The target is a Bacillus toxin of the PemK/MazF family, from a type II toxin-antitoxin system: MGRMKPSRGDIYWADLEPVKGSEQGGFRPVFVVSNNLMNLTAPICICVPITRTSVNKNYPFLVEFEQNDWIINDNAIKEIEKMGNKFANQGGVLLCSQARAISKERLHVKMGTFKDDTQLKKVEEAIIHSFGLNLCEKCDTPLRPNGLKCGKCHHVHSKKCFGCKTVHSTKNNFCPQCGRGRSIKR

The starting design is a 63-residue minibinder: MSRLRRRYPFVAEKRFGRIILDLFLAGSGSFYLAIYTRRTLAEDRPPFFVPIDERDAQIVARS

Computed backbone of the complex, before any changes:
């Protein structure tokens, strides 16, 4: 019954109620970003909500896509329209800063999938930076991807590896990607 | 990881195959998951940290 088997890269019509503050709520399309190991074994998956509302497109946590970027299941659209909702085969915006874990029971209809990895790679980068660095430890302002300091309070939280150019925490004495500078590995 | 445990009360840990989910409850009353594997721990890589609603968190905790 609630045995949807989402795959990474799928788009589902999902129930996101209830929500807090400015989070996207209601029934809406979501993009499944959790890896397939998690999707197979855990009762939850990680999704990014989709909106068609115009937003400030200069923010790095938004990934725009166009009608031609994905393959839509026509029968799914008909089912959604019978429920009194409208979803047309058109582009939208992936709200990566609103990525959240949700129960698979919230997934109702598989709507389609993106044609290739282009949007998925952009979403992965946006999510990793949005959540991997989380909030500024001084002021709790969300940190920007690839940033070295907080945009609000200017606290320096990251540095660039002089070797592989990976941006990582200033608390590291060495690069977690290439190991450069790591002298006490255990 | 240990920073998250210092900052947020730990609620539960659940394992689903190789996936480990640590559930935290923030001071604001919001739940968060740290998602990782033994491999990501061995490589000293940070877990994937993501918000989760209370009802979904209860499903994880009961699983």
């Amino acid at each position: 019954m609630g045995r949807m088997k989402p795959s990474r890269g799928d788009i589902y019509w999902a129930d996101l109620e209830p929500v807090k503050g400015s989070e996207q709520g209601g029934f809406r399309p979501v993009f499944v970003v959790s890896n397939n190991l998690m999707n197979l074994t855990a009762p939850i998956c990680i999704c990014v909500p989709i909106t068609r509302t115009s937003v400030n497109k200069n923010y790095p946590f938004l990934v725009e896509f166009e009608q031609n970027d994905w393959i839509i299941n026509d029968n799914a659209i008909k089912e959604i329209e019978k429920m009194g909702n409208k979803f047309a085969n058109q582009g939208g915006v992936l709200l990566c800063s609103q990525a959240r874990a949700i129960s698979k029971e919230r997934l109702h209809v598989k709507m389609g999938t993106f044609k290739d990895d282009t949007q998925l790679k952009k979403v992965e980068e946006a999510i990793i930076h949005s959540f991997g660095l989380n909030l500024c430890e001084k002021c709790d302002t969300p940190l920007r991807p690839n940033g070295l300091k907080c945009g609000k309070c200017h606290h320096v939280h990251s540095k660039k590896c002089f070797g592989c150019k990976t941006v990582h925490s200033t608390k590291n004495n060495f690069c977690p990607q290439c190991g450069r500078g790591r002298s006490i590995k255990r | 990881m240990s920073r998250l445990r210092r900052r947020y009360p730990f609620v539960a840990e659940k394992r689903f195959g190789r996936i480990i989910l640590d559930l935290f409850l923030a001071g604001s009353g919001s739940f968060y998951l740290a998602i990782y594997t033994r491999r990501t721990l061995a490589e000293d890589r940070p877990p994937f940290f993501v918000p989760i609603d209370e009802r979904d968190a209860q499903i994880v905790a009961r699983s």

The site on the target spans strand residues Ile44, Ile46 and Arg100 to Ser103, along with nearby helices and loops. It mixes nonpolar side chains, including Leu37, Met38, Ile127 and Phe131, with the positive charges of Arg100 and Arg106. All structures and outcomes here are computed predictions, and real binding may differ.

## Round 1: Position 16

Binder Phe16 lies against target Thr41, Ala42 and Pro43, and its backbone hydrogen-bonds to Thr41. What does p.Phe16Val do?

The variant ranks lower, so the starting design remains the current lead. No reliable placement emerges, perhaps because valine is too short to cover the patch beneath the ring.

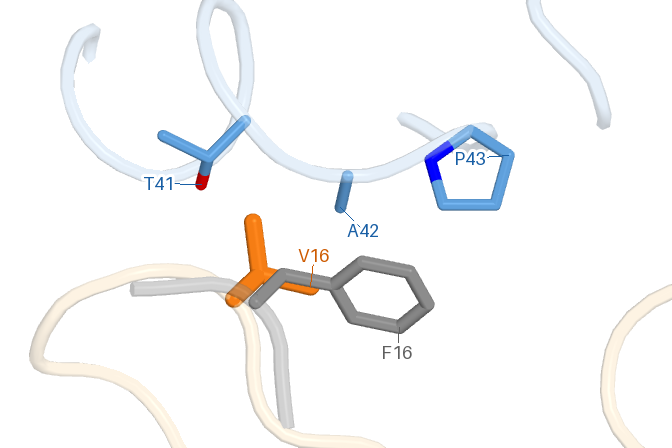
The p.Phe16Val variant on the earlier pose, with the old side chain gray, the new one orange and target Thr41, Ala42 and Pro43 blue. Only one of the repeated predictions is pictured each time, with dashes for its possible hydrogen bonds; the discussion ignores those that don't recur across predictions.

## Round 2: Positions 35 and 51

Binder Ile35 touches target Met38 and Ile46, while binder Pro51 meets target Arg100 and Phe131 and shares a backbone hydrogen bond with Ala101. How does p.Ile35Val fare together with p.Pro51Phe?

This design is expected to be a much stronger binder and becomes the current lead. Val35 keeps the same partners, and Phe51 retains only the backbone bond. The binder shifts, bringing its Phe49 against target Phe131 and its Asp53 into a salt bridge with target Arg100. That new seating may explain the gain, though neither mutation can be credited alone.

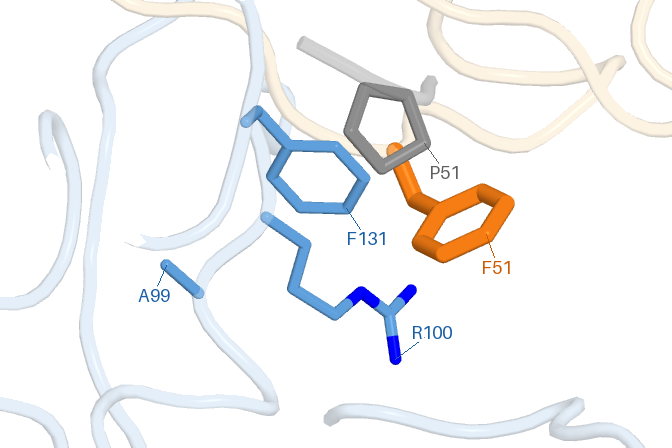
The p.Pro51Phe mutation beside target Ala99, Arg100 and Phe131.

## Round 3: Positions 49 and 51

In the binder's fourth strand, Phe49 rests on target Phe131 and Phe51 bonds to the backbone of target Ala101. What follows from p.Phe49Asn and p.Phe51Trp?

The pair ranks far lower and is dropped. Its position on the target is uncertain. Asparagine may forfeit the aromatic contact, tryptophan may be too bulky, or both.

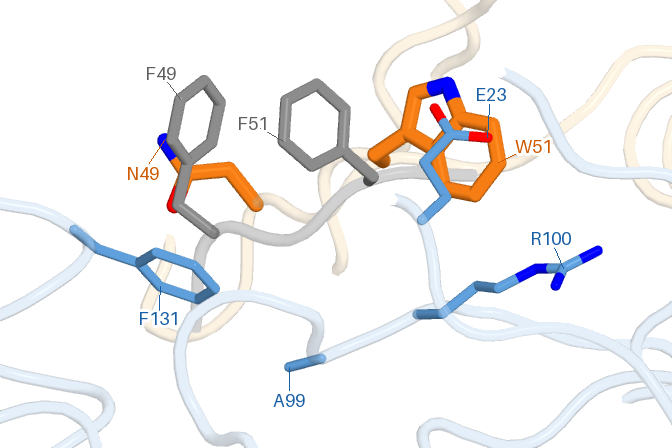
Mutations p.Phe49Asn and p.Phe51Trp with target Glu23, Ala99, Arg100 and Phe131.

## Round 4: Positions 33 and 37

What about p.Leu33Ser with p.Thr37Gly? Binder Leu33 sits against target Ile44, and Thr37, in a binder loop, grazes target Asn35.

A much weaker binder is expected, and the current lead stays. The complex is poorly defined, possibly because serine removes nonpolar packing or glycine loosens the loop.

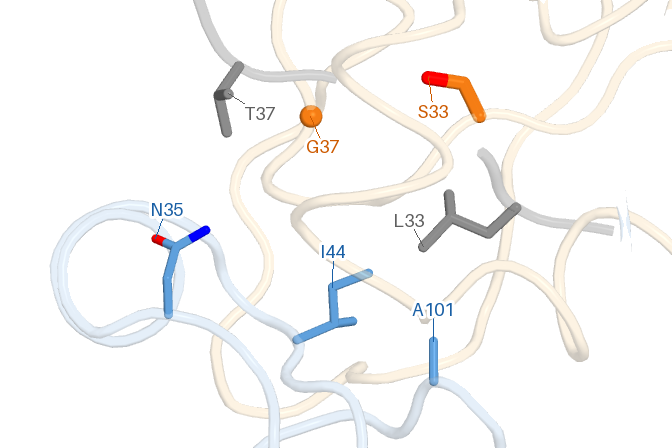
Mutations p.Leu33Ser and p.Thr37Gly on the earlier pose, with target Asn35, Ile44 and Ala101.

## Round 5: Position 47

Pro47, in the binder's fourth strand, makes no lasting contact with the target. Does p.Pro47Leu matter?

It ranks higher and is carried forward. Leu47 only brushes target Asn35, but its neighbour Phe48 gains contact with target Val33 and Ser34, while binder Val35 loses target Ile46. Removing proline's backbone constraint may let the strand settle differently, so the benefit is plausibly indirect.

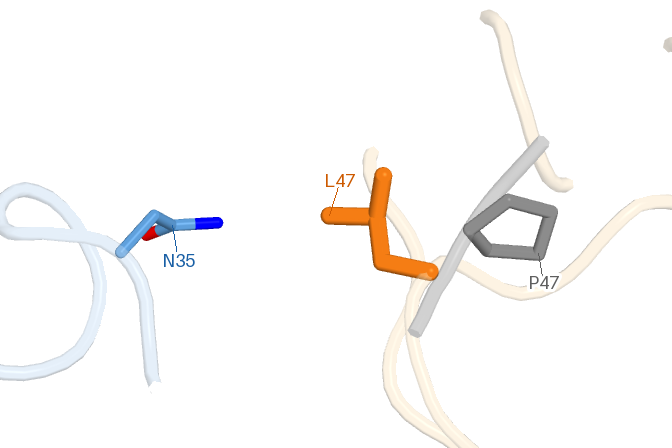
The p.Pro47Leu mutation next to target Asn35.

## Round 6: Positions 4 and 51

Binder Leu4 touches target Leu133, and binder Phe51 now leans on target Arg100 as well as bonding to Ala101. Where do p.Leu4Phe and p.Phe51Leu leave the design?

It ranks far lower than the current lead, and neither mutation is kept. Both residues remain hydrophobic, which suggests a problem of shape, but there is no dependable structure to locate it.

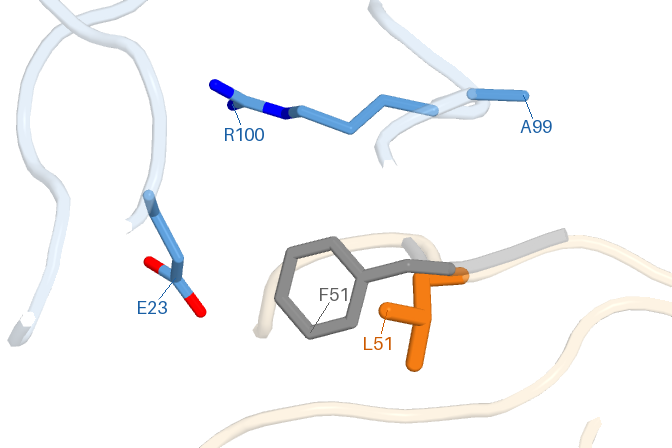
The p.Phe51Leu mutation with target Glu23, Ala99 and Arg100.

## Round 7: Position 50

Binder Val50 nestles among target Ile46, Ala99, Arg100 and Ala101. What is the effect of p.Val50Asp?

The variant is expected to be a much weaker binder and is set aside. Asp50 only skims target Ala99 and Phe131. Binder Phe51 loses its backbone bond, and binder Phe48 trades target Val33 and Ser34 for Ala101, although binder Asp56 gains a hydrogen bond to target Ser103. Burying a carboxylate in this largely nonpolar spot probably costs too much, even with an arginine nearby.

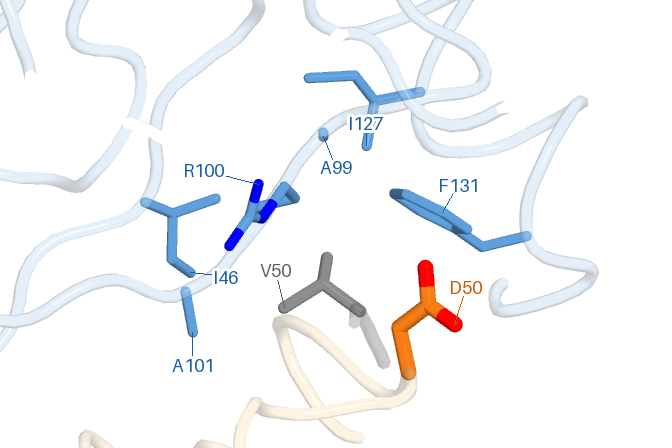
The p.Val50Asp mutation among target Ile46, Ala99, Arg100, Ala101, Ile127 and Phe131.

## Round 8: Position 53

From a binder loop, Asp53 forms salt bridges with target Arg100 and Arg106. How does p.Asp53Tyr compare?

It ranks far lower, so aspartate stays. The prediction cannot place this variant with confidence. A large neutral ring probably cannot replace a compact negative charge between these arginines.

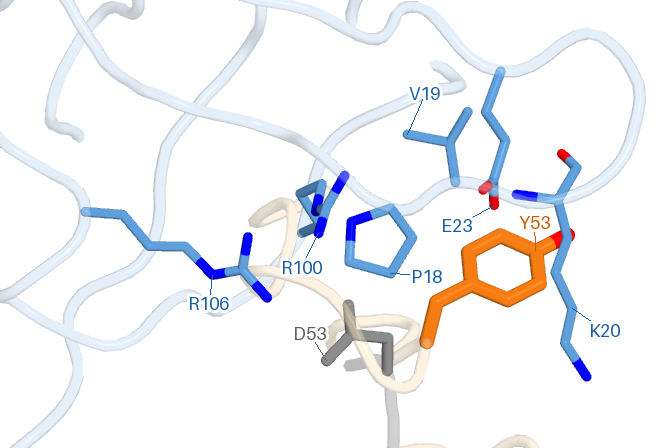
The p.Asp53Tyr variant on the earlier pose, with target residues including Lys20, Arg100 and Arg106.

## Round 9: Positions 3 and 4

In the binder's first helix, Arg3 just reaches target Leu135 and Leu4 contacts target Leu133. What comes of p.Arg3Tyr and p.Leu4Lys?

The expected result is a weaker binder, leaving the current lead in place. Neither new residue holds a steady contact. Losing the nonpolar pairing of leucines is a plausible cause, though the mutations are not separated.

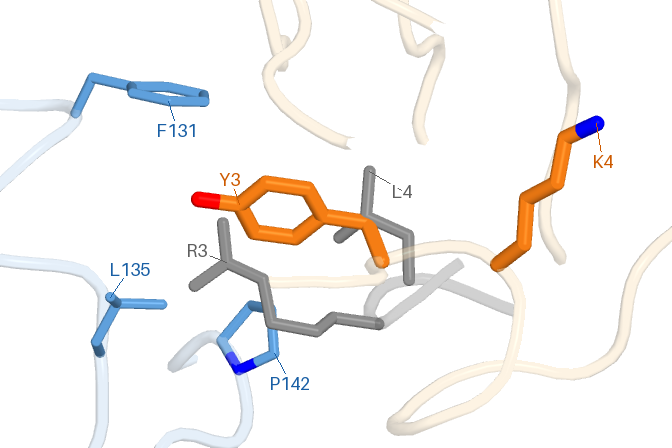
Mutations p.Arg3Tyr and p.Leu4Lys, with the old binder laid onto the new pose near target Phe131, Leu135 and Pro142.

## Round 10: Positions 7 and 49

How does the design respond to p.Arg7Glu and p.Phe49His? Binder Arg7 has no consistent target partner, whereas binder Phe49 lies against target Phe131 and Leu133.

It ranks far lower and is discarded, with no clear binding arrangement. The more polar histidine may suit that greasy patch poorly, although the charge reversal could also disturb the binder itself.

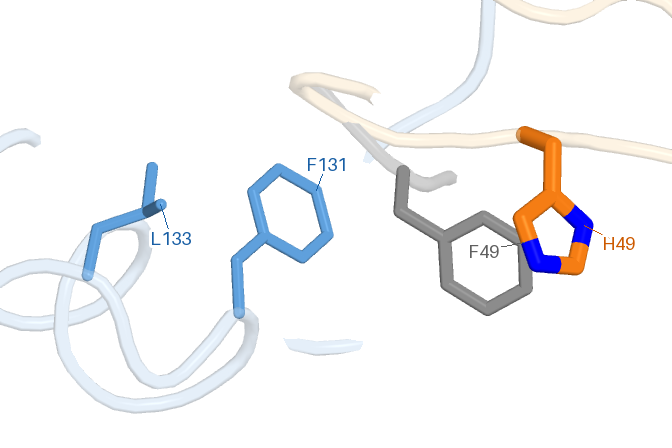
The p.Phe49His mutation beside target Phe131 and Leu133.

## Round 11: Positions 51 and 52

Binder Phe51 contacts target Arg100 and bonds to Ala101, which binder Ile52 also touches. What happens with p.Phe51Pro and p.Ile52Met?

Together they are expected to make a much weaker binder, and neither is retained. The placement is unreliable, so contacts offer no explanation. Proline supports the backbone bond in the starting design, which casts some suspicion on the flexible methionine or on the combination.

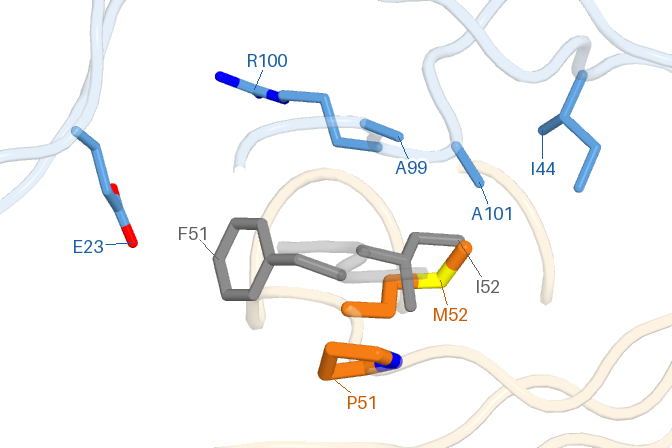
Mutations p.Phe51Pro and p.Ile52Met with target Glu23, Ile44, Ala99, Arg100 and Ala101.

## Round 12: Positions 48 and 50

Binder Phe48 covers target Val33, Ser34 and Ile46, and binder Val50 meets target Ile46 and Ala99 to Ala101. What do p.Phe48Val and p.Val50Thr change?

The design ranks far lower, and the current lead holds. No trustworthy complex emerges. One mutation shrinks a side chain and the other swaps a methyl for a hydroxyl, so either could erode the hydrophobic packing.

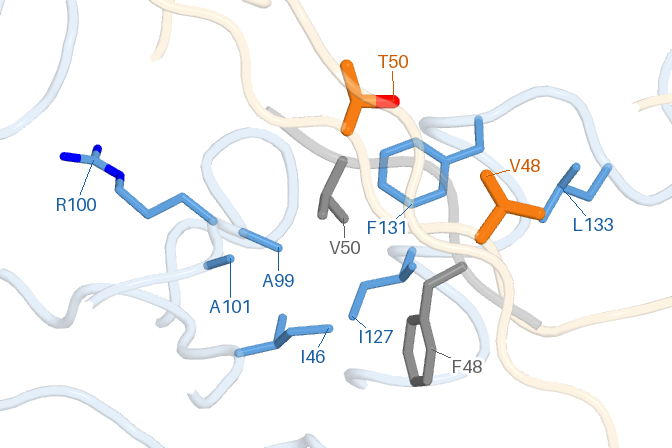
Mutations p.Phe48Val and p.Val50Thr amid target residues including Ile46, Ala99, Ile127 and Phe131.

## Round 13: Positions 4 and 33

Binder Leu4 and Leu33 touch target Leu133 and Ile44, respectively. How do p.Leu4Phe and p.Leu33Phe fare?

This variant is expected to be a much weaker binder and goes no further. Its docking is uncertain, and the rigid rings may crowd spaces that fit leucine. Round 6 shares p.Leu4Phe, but neither round isolates it.

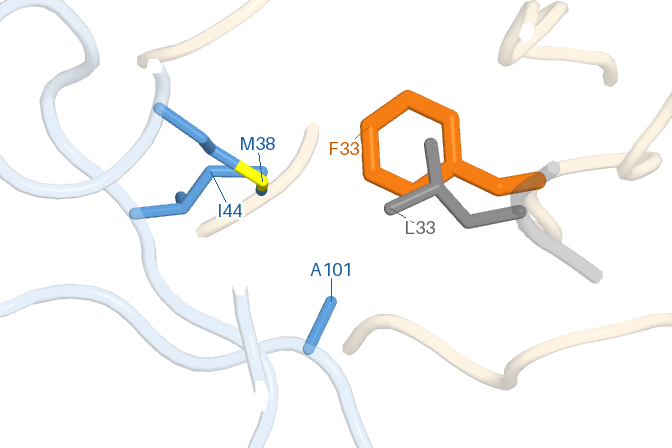
The p.Leu33Phe mutation near target Met38, Ile44 and Ala101.

## Round 14: Positions 35 and 48

Binder Val35 rests on target Met38, and binder Phe48 on target Val33, Ser34 and Ile46. What if p.Val35Asn is combined with p.Phe48Ile?

The combination ranks far lower and is left behind. With no settled structure to inspect, the likely suspects are a polar amide facing methionine and the loss of the ring's reach.

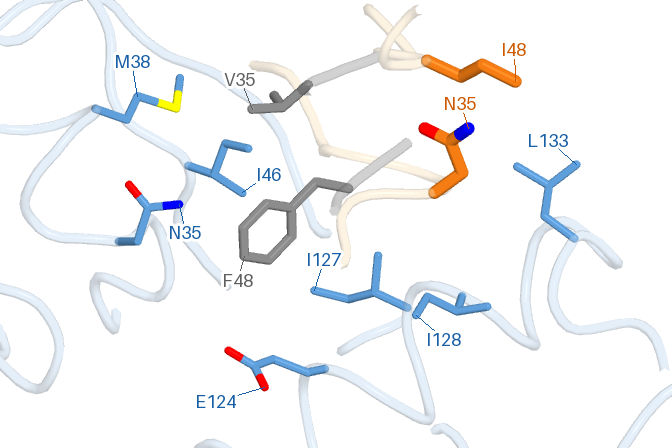
Mutations p.Val35Asn and p.Phe48Ile on the earlier pose, with target residues including Met38, Ile46 and Ile127.

## Round 15: Positions 51 and 61

Binder Phe51 touches target Arg100 and bonds to Ala101, while Ala61, in the binder's third helix, has no regular target contact. Where do p.Phe51Pro and p.Ala61Leu rank?

They rank higher, giving a new current lead. Pro51 keeps the backbone bond and meets target Phe131, Leu61 finds no steady partner, and binder Asp56 loses a salt bridge to target Arg100. The Phe131 contact may help, or leucine may stabilize the binder's fold. Since p.Phe51Pro also appears in round 11, the accompanying mutation evidently matters.

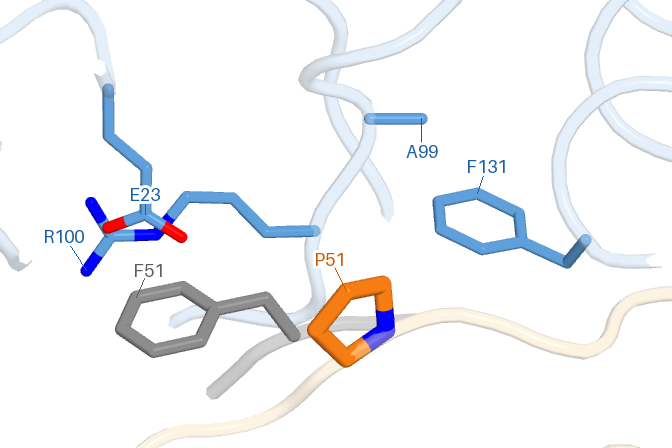
The p.Phe51Pro mutation with target Glu23, Ala99, Arg100 and Phe131.

## Round 16: Positions 51 and 53

Binder Pro51 engages target Ala101 and Phe131, and binder Asp53 pairs with target Arg100 and Arg106. What results from p.Pro51Phe plus p.Asp53Tyr?

A much weaker binder is expected, so the current lead is unchanged. The variant's orientation is doubtful. Lost salt bridges are the likelier cause, because p.Asp53Tyr alone ranks far lower in round 8.

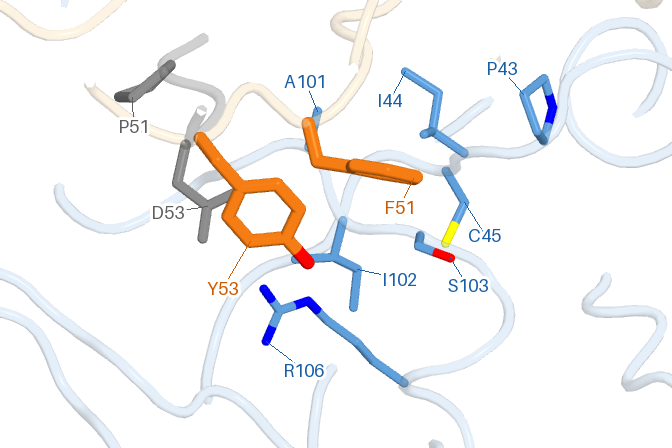
Mutations p.Pro51Phe and p.Asp53Tyr on the earlier pose, with target residues including Ile44, Ala101 and Arg106.

## Round 17: Position 19

Ile19, in the binder's second strand, lies against target Leu37 and Met38. Does p.Ile19Val make a difference?

The two designs rank about level, and isoleucine is kept. Valine reaches the same partners, suggesting that the extra carbon adds little here.

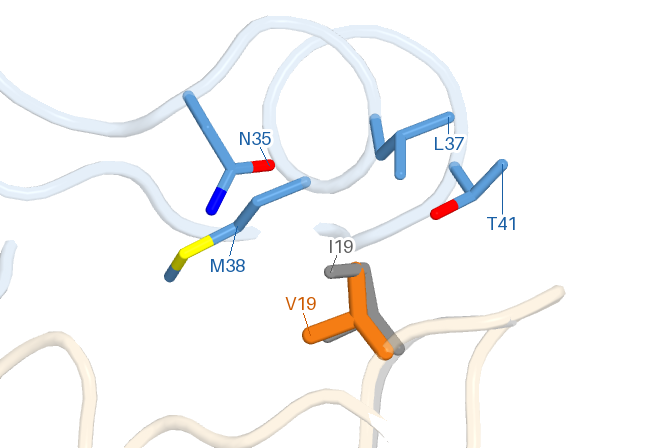
The p.Ile19Val mutation beside target Asn35, Leu37, Met38 and Thr41.

## Round 18: Position 43

Glu43, in the binder's second helix, has no stable contact with the target. What does p.Glu43His bring?

The ranking is essentially unchanged, and the mutation is not adopted. Histidine also lacks a steady partner, which probably explains the indifference.

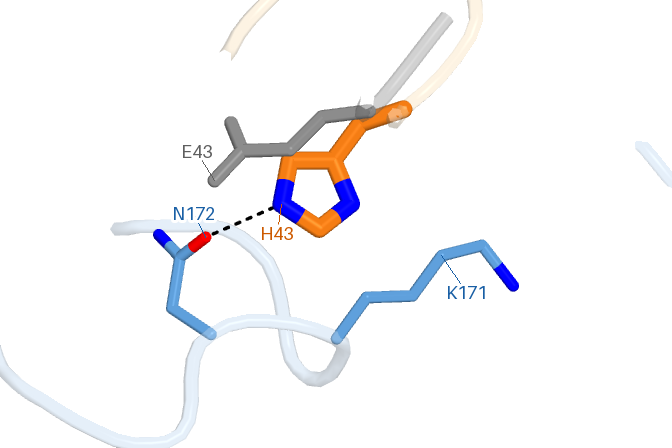
The p.Glu43His mutation with target Lys171 and Asn172.

## What this target wants

The best design comes from round 15 and is expected to be a much stronger binder than the start. It carries p.Ile35Val, p.Pro47Leu and p.Ala61Leu, with position 51 back at proline.

Its sequence is: MSRLRRRYPFVAEKRFGRIILDLFLAGSGSFYLAVYTRRTLAEDRPLFFVPIDERDAQIVLRS

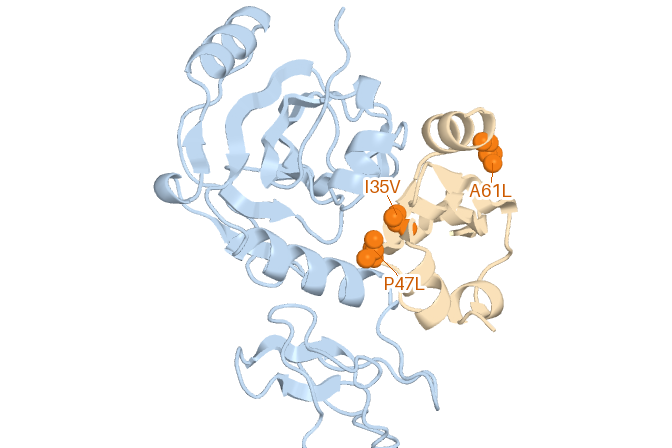
The final complex, with the target pale blue, the binder pale orange and side chains that differ from the start as orange spheres.

The predictions favor a hydrophobic fourth strand at the heart of the binder's interface. Aromatic Phe48 covers target Val33, Ser34, Ile46 and Ile127, and binder Phe49 meets target Phe131 and Leu133. A compact nonpolar Val50 fits by target Ile46, while binder Ile52 rests on target Ala101. Binder position 51 bonds to that alanine through its backbone, which either proline or phenylalanine can do, and leucine is preferred to proline at binder position 47.

Beside this strand, the predictions favor negative charge, with binder Asp53 pairing with target Arg100 and Arg106, and binder Asp56 with Arg106. They also favor the binder's large Phe16 over valine against target Thr41 to Pro43. Aliphatic side chains at binder positions 4, 19, 33 and 35 complete the packing, with isoleucine and valine about equal at 19.

The clearest things to avoid in the binder are an acid at 50, tyrosine in place of Asp53 and a shrunken side chain at 16. Paired mutations add less certain warnings against polar residues at 4, 33, 35 and 49, rings at 4 and 33, smaller residues at 48 and methionine at 52.